Designing a minibinder against rhombosortase

The target is rhombosortase from Verrucomicrobiota: MTPAPWVNFLRRLGWPPWFYVAIGGAALVVQLVPAWREPLIYQRDAIGAGELWRIWTGHLVHFGWMHFIADAGLLMILGWTLGQRFRTASWLALTVQPALISAAIYWLDPQMQRYAGLSAVNLGLLLLLAVRGWQGNWRDWFWPAVVVIYVVELVYEITRGGQGGGFIAFDDPTVKVATSAHLAATAYALIAWGVGAWVERKAKSARSLRS

The starting binder is: MDFKEFKIKLFIKLFKLLVKYIKKLVKKFKKKGDGDDDDDDDDDDIEELIEKIIRTLIVFFYVMRLLF

A model of the two together, with the target as the first chain:
């Protein structure tokens, strides 16, 4: 009996990193249970009053189903891809990065009372994946193209002061792009990439000295 | 041209490209399921197609994020 072709397909894909599935699933539950949005969303005054879980949980909240699908879809494909080759980096991007993004919003964007969504976390994952992918194969034009698009989005947002309606469109005209969040995600991804490269060089040197 | 119109056209093109690659993958599974080809050759073609699908998905969801 010949194994079904889809069995070979799944084996070649590898197993998904279950922590990305857990995070995506948590965001889905929050999307399905509207009563959980208010206690979990980033609210500046509540964070200042000591409700510190909002630093992490705010990223699980989405207001629109299409926005949720885009964020969750991107989270899943980026997490699977990055997690297959850079497991520690992908874990840190889901634990440390959200806190740094929320802190950047808190200190750099004090007018932002409410913040939600996985968009900035996904941008950090995307940039980290792109620089790692290009590092792995400098002839692969896909990753530099992704970086260019990312930079164009970021520059456009900065020049428009975080207003939507050009590069990023929002249905609700009161929704504003959190440029501080995107800058924090960019800084995180570059630092994580640099630290990872440094750790890899130290490990290689230690092995060379022992052989 | 309006950036929104450009993004929508790109989104539709990416969706069509994704459907194209998925149809190719399904055809390769049907061909392999008939059991007449060398698994090593089919596996190499399948892996390249999977990589194309993954990259298309990354760009697809990124553009979707810009629209919604």
């Amino acid at each position: 009996m010949t194994p079904a072709p889809w069995v070979n397909f799944l084996r070649r894909l590898g197993w998904p990193p279950w922590f990305y599935v857990a995070i995506g699933g948590a965001a889905l539950v929050v999307q399905l249970v509207p009563a959980w949005r208010e206690p979990l969303i980033y609210q500046r005054d509540a964070i200042g009053a000591g409700e510190l879980w909002r630093i992490w949980t705010g990223h699980l909240v989405h207001f629109g189903w299409m926005h949720f699908i885009a964020d969750a879809g991107l989270l899943m494909i980026l997490g699977w891809t990055l997690g297959q080759r850079f497991r520690t980096a992908s874990w840190l991007a889901l634990t440390v990065q959200p806190a740094l993004i929320s802190a950047a919003i808190y200190w750099l964007d004090p007018q932002m009372q409410r913040y939600a969504g996985l968009s900035a976390v996904n941008l950090g994952l995307l940039l980290l994946l792109a620089v790692r992918g290009w590092q792995g194969n400098w002839r692969d034009w896909f990753w530099p193209a992704v970086v260019v698009i990312y930079v164009v989005e970021l520059v456009y947002e900065i020049t428009r002061g975080g207003q939507g309606g050009g590069f990023i469109a929002f249905d609700d005209p009161t929704v504003k792009v959190a440029t501080s969040a995107h800058l924090a995600a960019t800084a995180y991804a570059l630092i994580a990439w640099g630290v990872g490269a440094w750790v890899e060089r130290k490990a290689k040197s230690a092995r060379s000295l022992r052989s | 041209m309006d950036f929104k119109e450009f993004k929508i056209k790109l989104f539709i093109k990416l969706f069509k490209l994704l459907v194209k690659y998925i149809k190719k993958l399904v055809k390769k599974f049907k061909k392999k399921g008939d059991g007449d080809d060398d698994d090593d050759d089919d596996d190499d073609d399948i892996e390249e197609l999977i990589e194309k699908i993954i990259r298309t998905l990354i760009v697809f969801f990124y553009v979707m994020r810009l629209l919604f």

Nothing here is measured in a laboratory; all structures and effects on binding are computed predictions.

The first step is F61L+F68L. In the binder, F61 on helix 2 rests against target G73 and L74, and the terminal F68 against target M66. Is this variant expected to keep, gain or lose binding? It is likely to keep it, and the starting design remains the baseline. Both leucines retain those contacts and L68 adds target I168, although the pose shifts and binder Y62 loses its hydrogen bond to target E153. Neither position seems to need an aromatic ring.

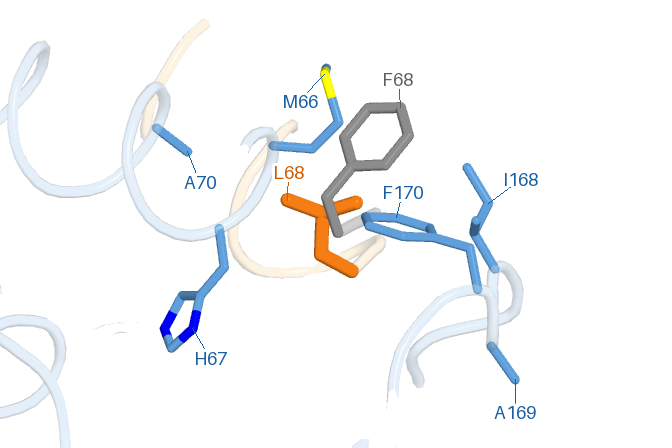
F68L is shown near target M66, H67 and I168, with the old side chain gray, the new one orange and target residues blue. Throughout, dashed lines are the polar contacts of just the one model drawn; only those that persist from model to model count as bonds in the text.

Next comes F3E+F68L. Binder F3, on helix 1, touches target G166, while F68 touches target M66. How does this variant fare against the baseline? It is predicted to fare worse and is set aside. L68 still meets M66, and E3 hydrogen-bonds to target Y156, but binder Y62 and R65 lose their polar links to target E153. Since F68L is tolerated in the previous pair, suspicion falls on F3E, which may bring unwelcome negative charge toward E153.

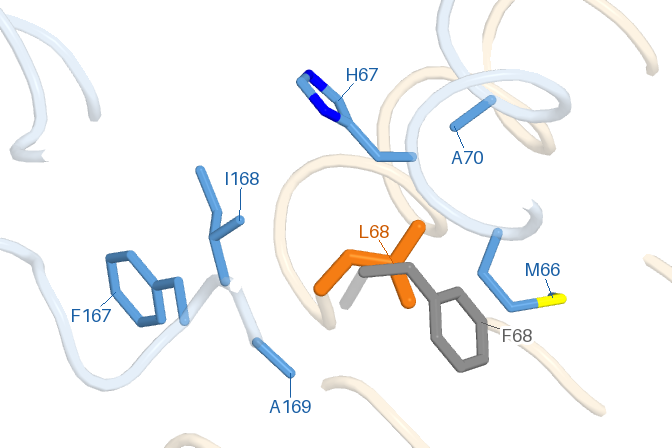
F68L is shown with target M66, H67 and F167.

D43Q+E47D alters two acidic residues on binder helix 2. D43 has no lasting target contact, whereas E47 forms a salt bridge with target R12. Is this variant a stronger binder than the baseline? No, it is predicted to be equivalent, and the baseline stands. D47 preserves the salt bridge and Q43 only grazes R12, so a shorter acid apparently serves here.

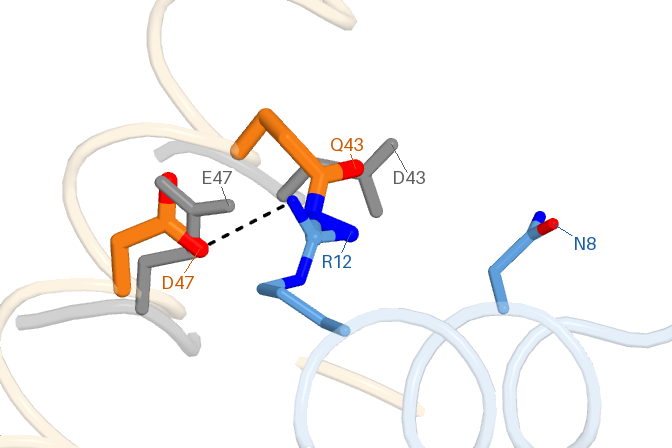
D43Q and E47D are shown with target N8 and R12.

F29L+E47Q replaces binder F29, which lies against target W6 and F9, and binder E47, the partner of target R12. Is the resulting binder weaker or stronger? Neither, by prediction, so the baseline is unchanged. L29 contacts target P5 and F9. Q47 gives up the salt bridge, while binder I46 and I50 settle against R12. That charge pair seems dispensable, or else the new packing compensates.

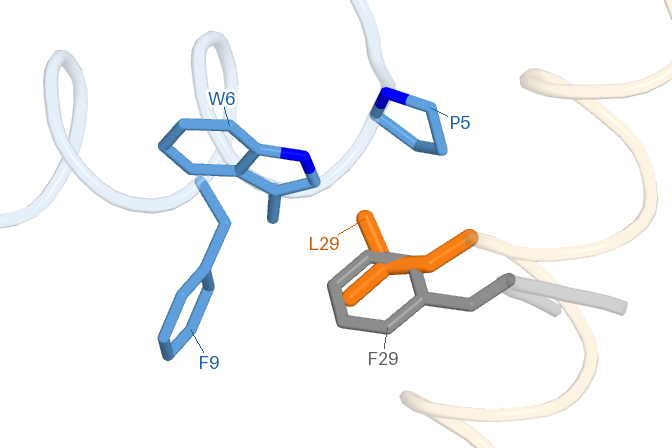
F29L is shown with target P5, W6 and F9.

In F61Q+L66I, binder F61 starts out against target G73 and L74, while binder L66 contacts target F167 and shares a backbone hydrogen bond with target A169. Would these mutations make the complex more or less stable? Far less stable, according to the prediction, and they are dropped. Q61 stays on the same patch and reaches target I77, but I66 loses the hydrogen bond and most of its contact with F167. A polar amide on a greasy surface and a beta-branched residue at the helix end could both contribute.

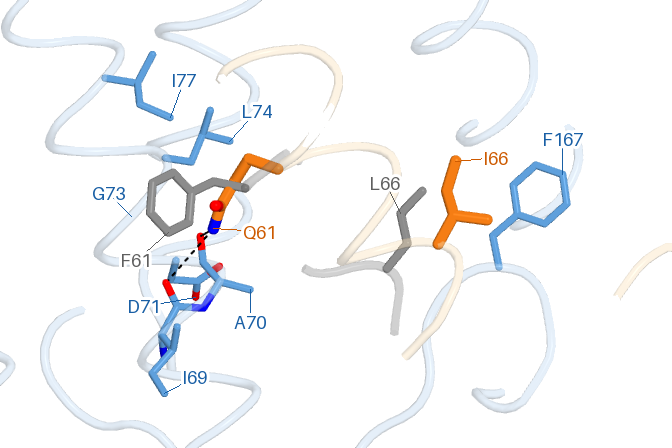
F61Q and L66I are shown with target G73, L74, I77 and F167.

Now consider R55L+Y62F. Binder R55 forms a salt bridge with target D140 and leans on F142; binder Y62 contacts target L126 and I149 and hydrogen-bonds to E153. Should the variant be expected to keep, gain or lose binding? It is likely to lose binding and is not kept. The pose shifts, with L55 against target W138, R139 and F142, and F62 against L126, I149 and Y150. Both polar links vanish, and binder helix 1 sheds contacts too. The combined disturbance may matter more than either bond alone.

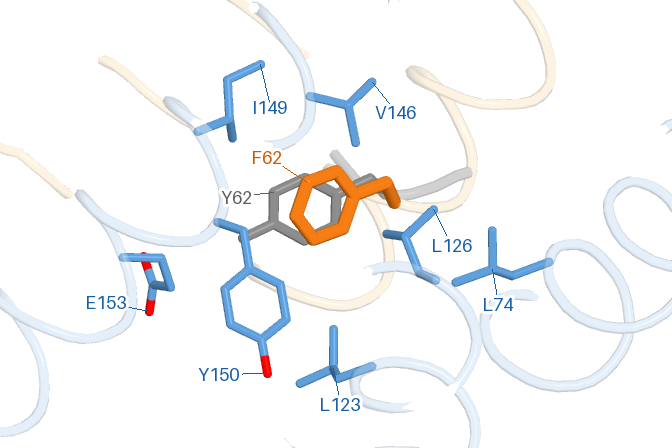
Y62F is shown with target L126, I149, Y150 and E153.

I54K+F68L changes binder I54, which touches target I77, along with binder F68 beside target M66. How does it compare with the baseline? It is predicted to fare better and becomes the new baseline. K54 spans target I77, W80 and T81, and L68 meets M66 and H67. Elsewhere, binder K7 gains a salt bridge to target E153, and binder I58 reaches target T81 and W143. Lysine's long hydrocarbon stem may cover this surface better than isoleucine, though neither mutation is tested alone.

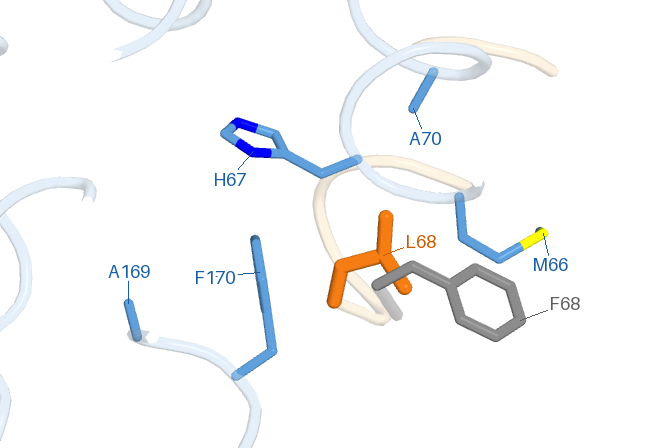
F68L is shown with target M66, H67 and A70.

On this baseline, L25S+D43N replaces binder L25, which sits against target F9, and binder D43, which just brushes target R12. Does the variant bind more strongly? No, it is predicted to be weaker and is discarded. N43 hydrogen-bonds to R12, but S25 hardly reaches F9, and the salt bridge from binder K7 to target E153 disappears. Serine is plausibly too small and polar to cover the aromatic ring as leucine does.

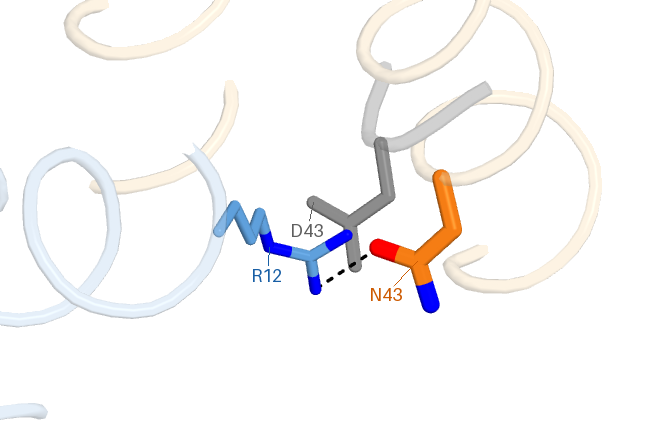
D43N is shown with target R12.

K7H+R55I involves binder K7, paired with target E153, and binder R55, paired with target D140 and resting on F142. Weaker or stronger? Much weaker in the prediction, so the baseline holds. H7 makes only glancing contact with E153, and I55 keeps F142 without the link to D140. Removing both salt bridges at once may be costly, or the new side chains may fit poorly; this step cannot separate those explanations.

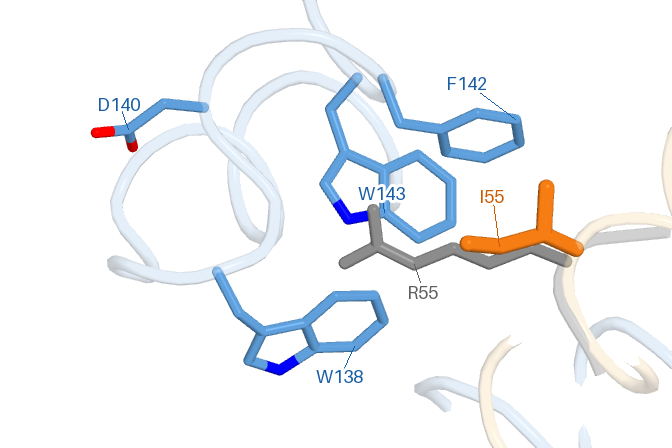
R55I is shown with target W138, D140, F142 and W143.

The next pair is F3W+R65Q. In the baseline, binder F3 lies against target Y156, and binder R65 hydrogen-bonds to target S119 and contacts L123. Would the complex become more or less stable? It is predicted to be more stable, and both mutations join I54K+F68L in the baseline. W3 spreads over target I149, V152, E153 and Y156 and hydrogen-bonds to E153. Q65 hydrogen-bonds to target N122 and the backbone of S119. The larger ring, with its NH donor, and the compact neutral amide both appear to suit their sites, but the credit cannot be divided.

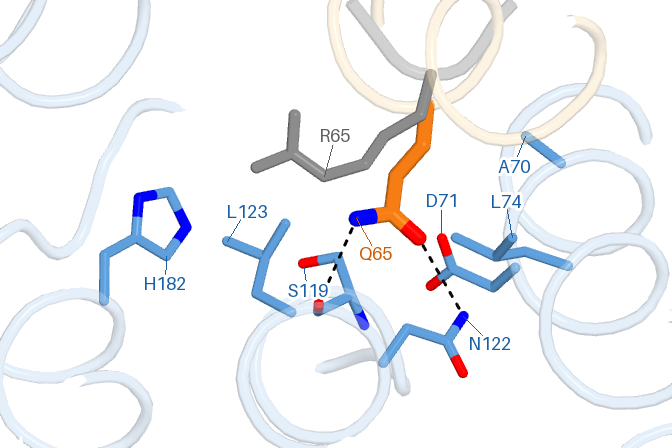
R65Q is shown with target S119, N122 and L123.

I50L+F61M exchanges two hydrophobic binder residues, I50 beside target F9 and F61 over target G73 and L74. Is binding expected to hold, rise or fall? It is likely to hold, and the baseline stays. L50 keeps F9 and adds target R12, while M61 covers the old patch plus target A70. As with leucine earlier, a nonpolar chain of a different shape seems sufficient at position 61.

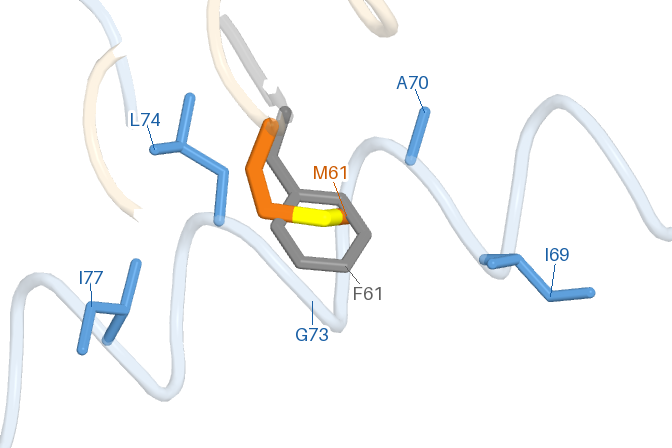
F61M is shown with target A70, G73 and L74.

I50E+L57I again changes binder I50, the neighbor of target F9, this time with binder L57, which touches target I77. How does this variant fare? About equally, by prediction, and it is not adopted. E50 stays against F9 and forms a salt bridge with target R12, while binder D43 loses its own. I57 retains I77. One charge pair seems simply to replace another.

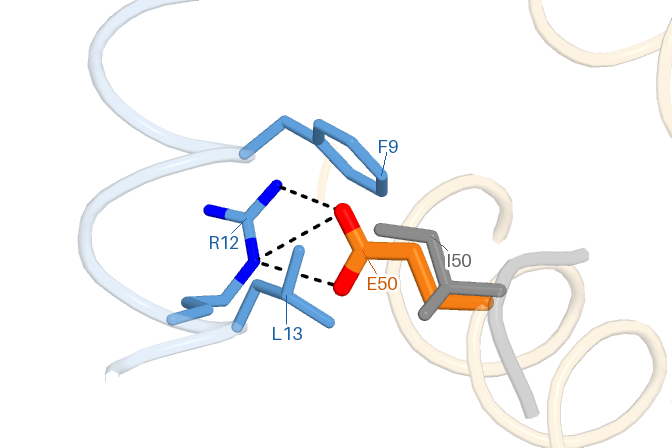
I50E is shown with target F9, R12 and L13.

Take Y62E+L67F. Binder Y62 nestles among target L74, L123, L126, I149 and Y150, and binder L67 holds target I168 through packing and a backbone hydrogen bond. Is this a stronger binder than the baseline? No, its modelled binding is weaker, and it is left behind. E62 retains only L126 and I149, while F67 loses I168 and merely skims target G166 and F167. Placing a charge in a hydrophobic pocket and releasing the target loop are both plausible causes.

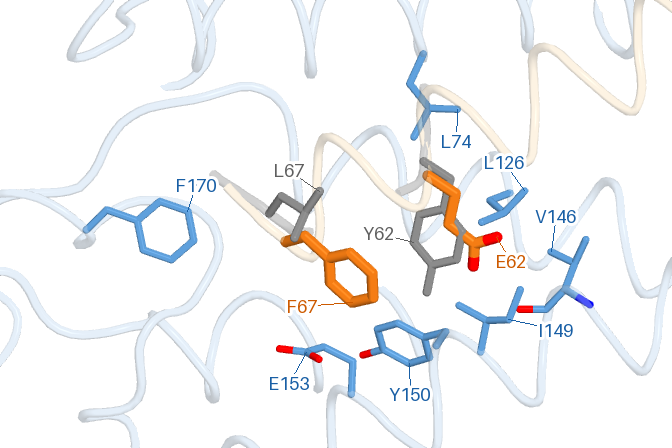
Y62E and L67F are shown with target L74, L126, I149 and Y150.

K4R+V59A alters binder K4, which lies along target F167, and binder V59, which meets target F142. Does the binder come out weaker or stronger? Neither, as computed, and the baseline is retained. R4 keeps F167 and adds a hydrogen bond to the backbone of target G165, whereas A59 scarcely reaches F142. The gain and loss may cancel, or both may be minor.

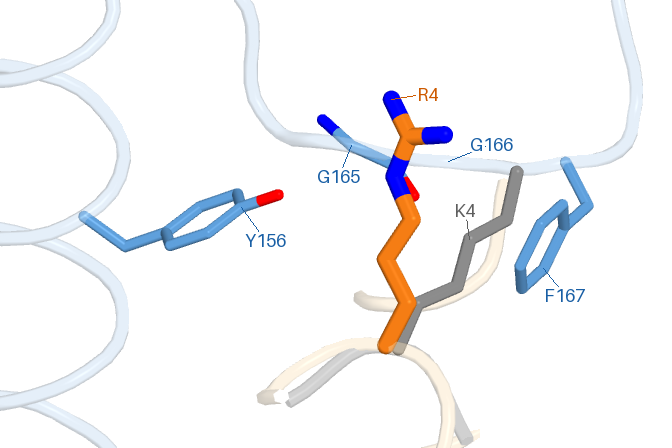
K4R is shown with target G165, G166 and F167.

K54R+R55M changes adjacent binder residues. K54 now rests on target I77 and W80, and R55 engages target D140 and F142. With these mutations, would the complex be more or less stable? It is predicted to be about equally stable, leaving the baseline in place. R54 contacts target T81 and hydrogen-bonds to the backbone of L13, while M55 lies against target F142 and W143. The D140 salt bridge thus seems replaceable here, perhaps because flexible methionine fits the neighboring rings.

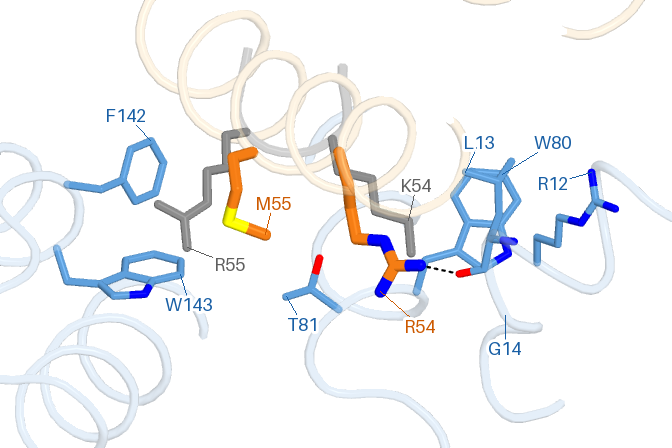
K54R and R55M are shown with target L13, T81, F142 and W143.

In F29W+I58E, the outgoing binder residues are F29, against target P5, W6 and F9, and I58, among target I77, T81, F142 and W143. Is the variant expected to keep, gain or lose binding? It is likely to keep it, without displacing the baseline. W29 retains P5 and W6. E58 leaves the aromatic residues but stays against I77 and hydrogen-bonds to T81. That bond may offset the lost packing, though the contacts do not fully explain this tolerance.

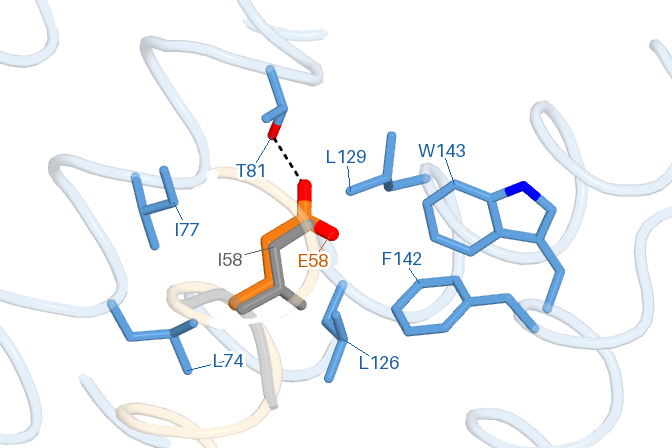
I58E is shown with target I77, T81, F142 and W143.

F29I+Q65N replaces binder F29, on target P5, W6 and F9, and binder Q65, which hydrogen-bonds to target S119 and N122. How does it do relative to the baseline? It is predicted to do about as well and is not carried forward. I29 keeps only F9, and N65 switches its hydrogen bond to the backbone of target A70. This site apparently offers a neutral amide alternative partners.

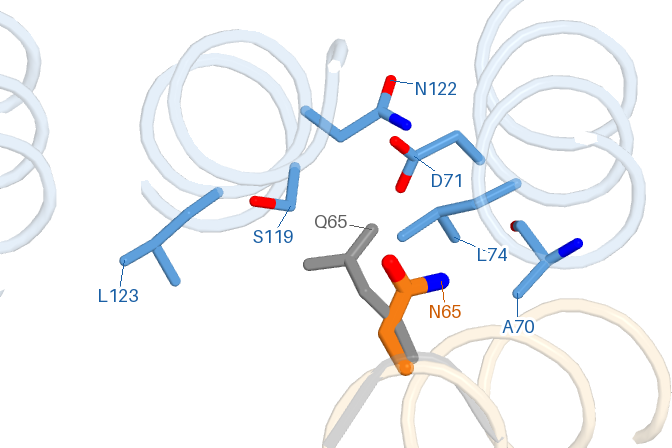
Q65N is shown with target A70, S119 and N122.

K7V+V59T changes binder K7, which forms a salt bridge with target E153 and a hydrogen bond with the backbone of G164, and binder V59, beside target F142. Is the variant stronger than the baseline? No, its predicted binding is equivalent, and the baseline remains. V7 has no persistent contact, T59 only grazes F142, and binder W3 loses its hold on target V152 and E153. The contacts do not explain why these losses cost so little.

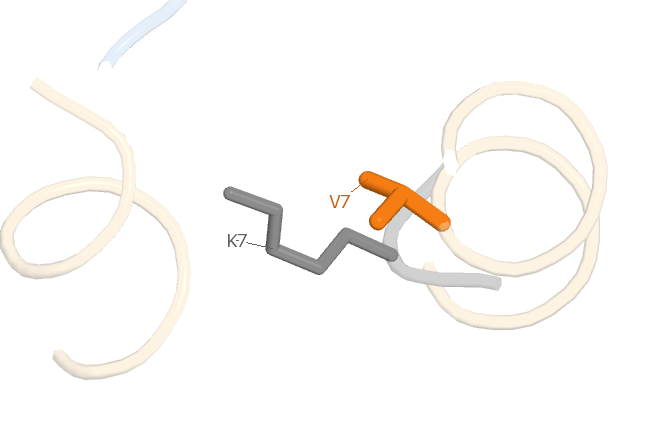
K7V is shown with the old binder laid onto the new pose and no target residue close enough to be drawn.

The best design by prediction carries F3W+I54K+R65Q+F68L: MDWKEFKIKLFIKLFKLLVKYIKKLVKKFKKKGDGDDDDDDDDDDIEELIEKIKRTLIVFFYVMQLLL

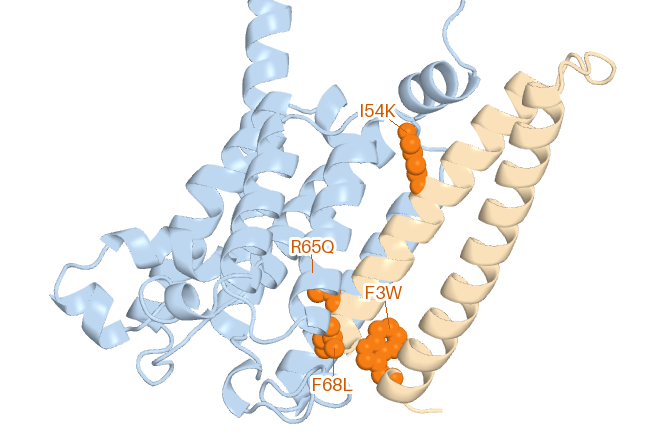
The whole final complex is shown with the target pale blue, the binder pale orange and the side chains that differ from the start as orange spheres.

Against this target, the predictions favor a largely hydrophobic binder face with a few well-placed polar groups. On helix 2, they favor a nonpolar residue at 61 (phenylalanine, leucine or methionine) over target G73 and L74, and tyrosine at 62 in the pocket around target L126 and I149. A neutral amide suits position 65 near target S119, and a long lysine or arginine suits 54 near target T81. Leucines at 66 to 68 finish the interface beside the target's I168 loop. On helix 1, they favor tryptophan at 3, facing target I149 through Y156, and leucine at 25 against target F9.

Binder positions 4, 29, 47, 50 and 57 to 59 accept the substitutions tried, and no single salt bridge appears indispensable. The predictions argue against acids at 3 or 62, serine at 25, glutamine at 61, changes at 66 or 67 that release the target loop, and the pairs K7H+R55I and R55L+Y62F. Because every step changes two residues, each preference at a single position remains an inference.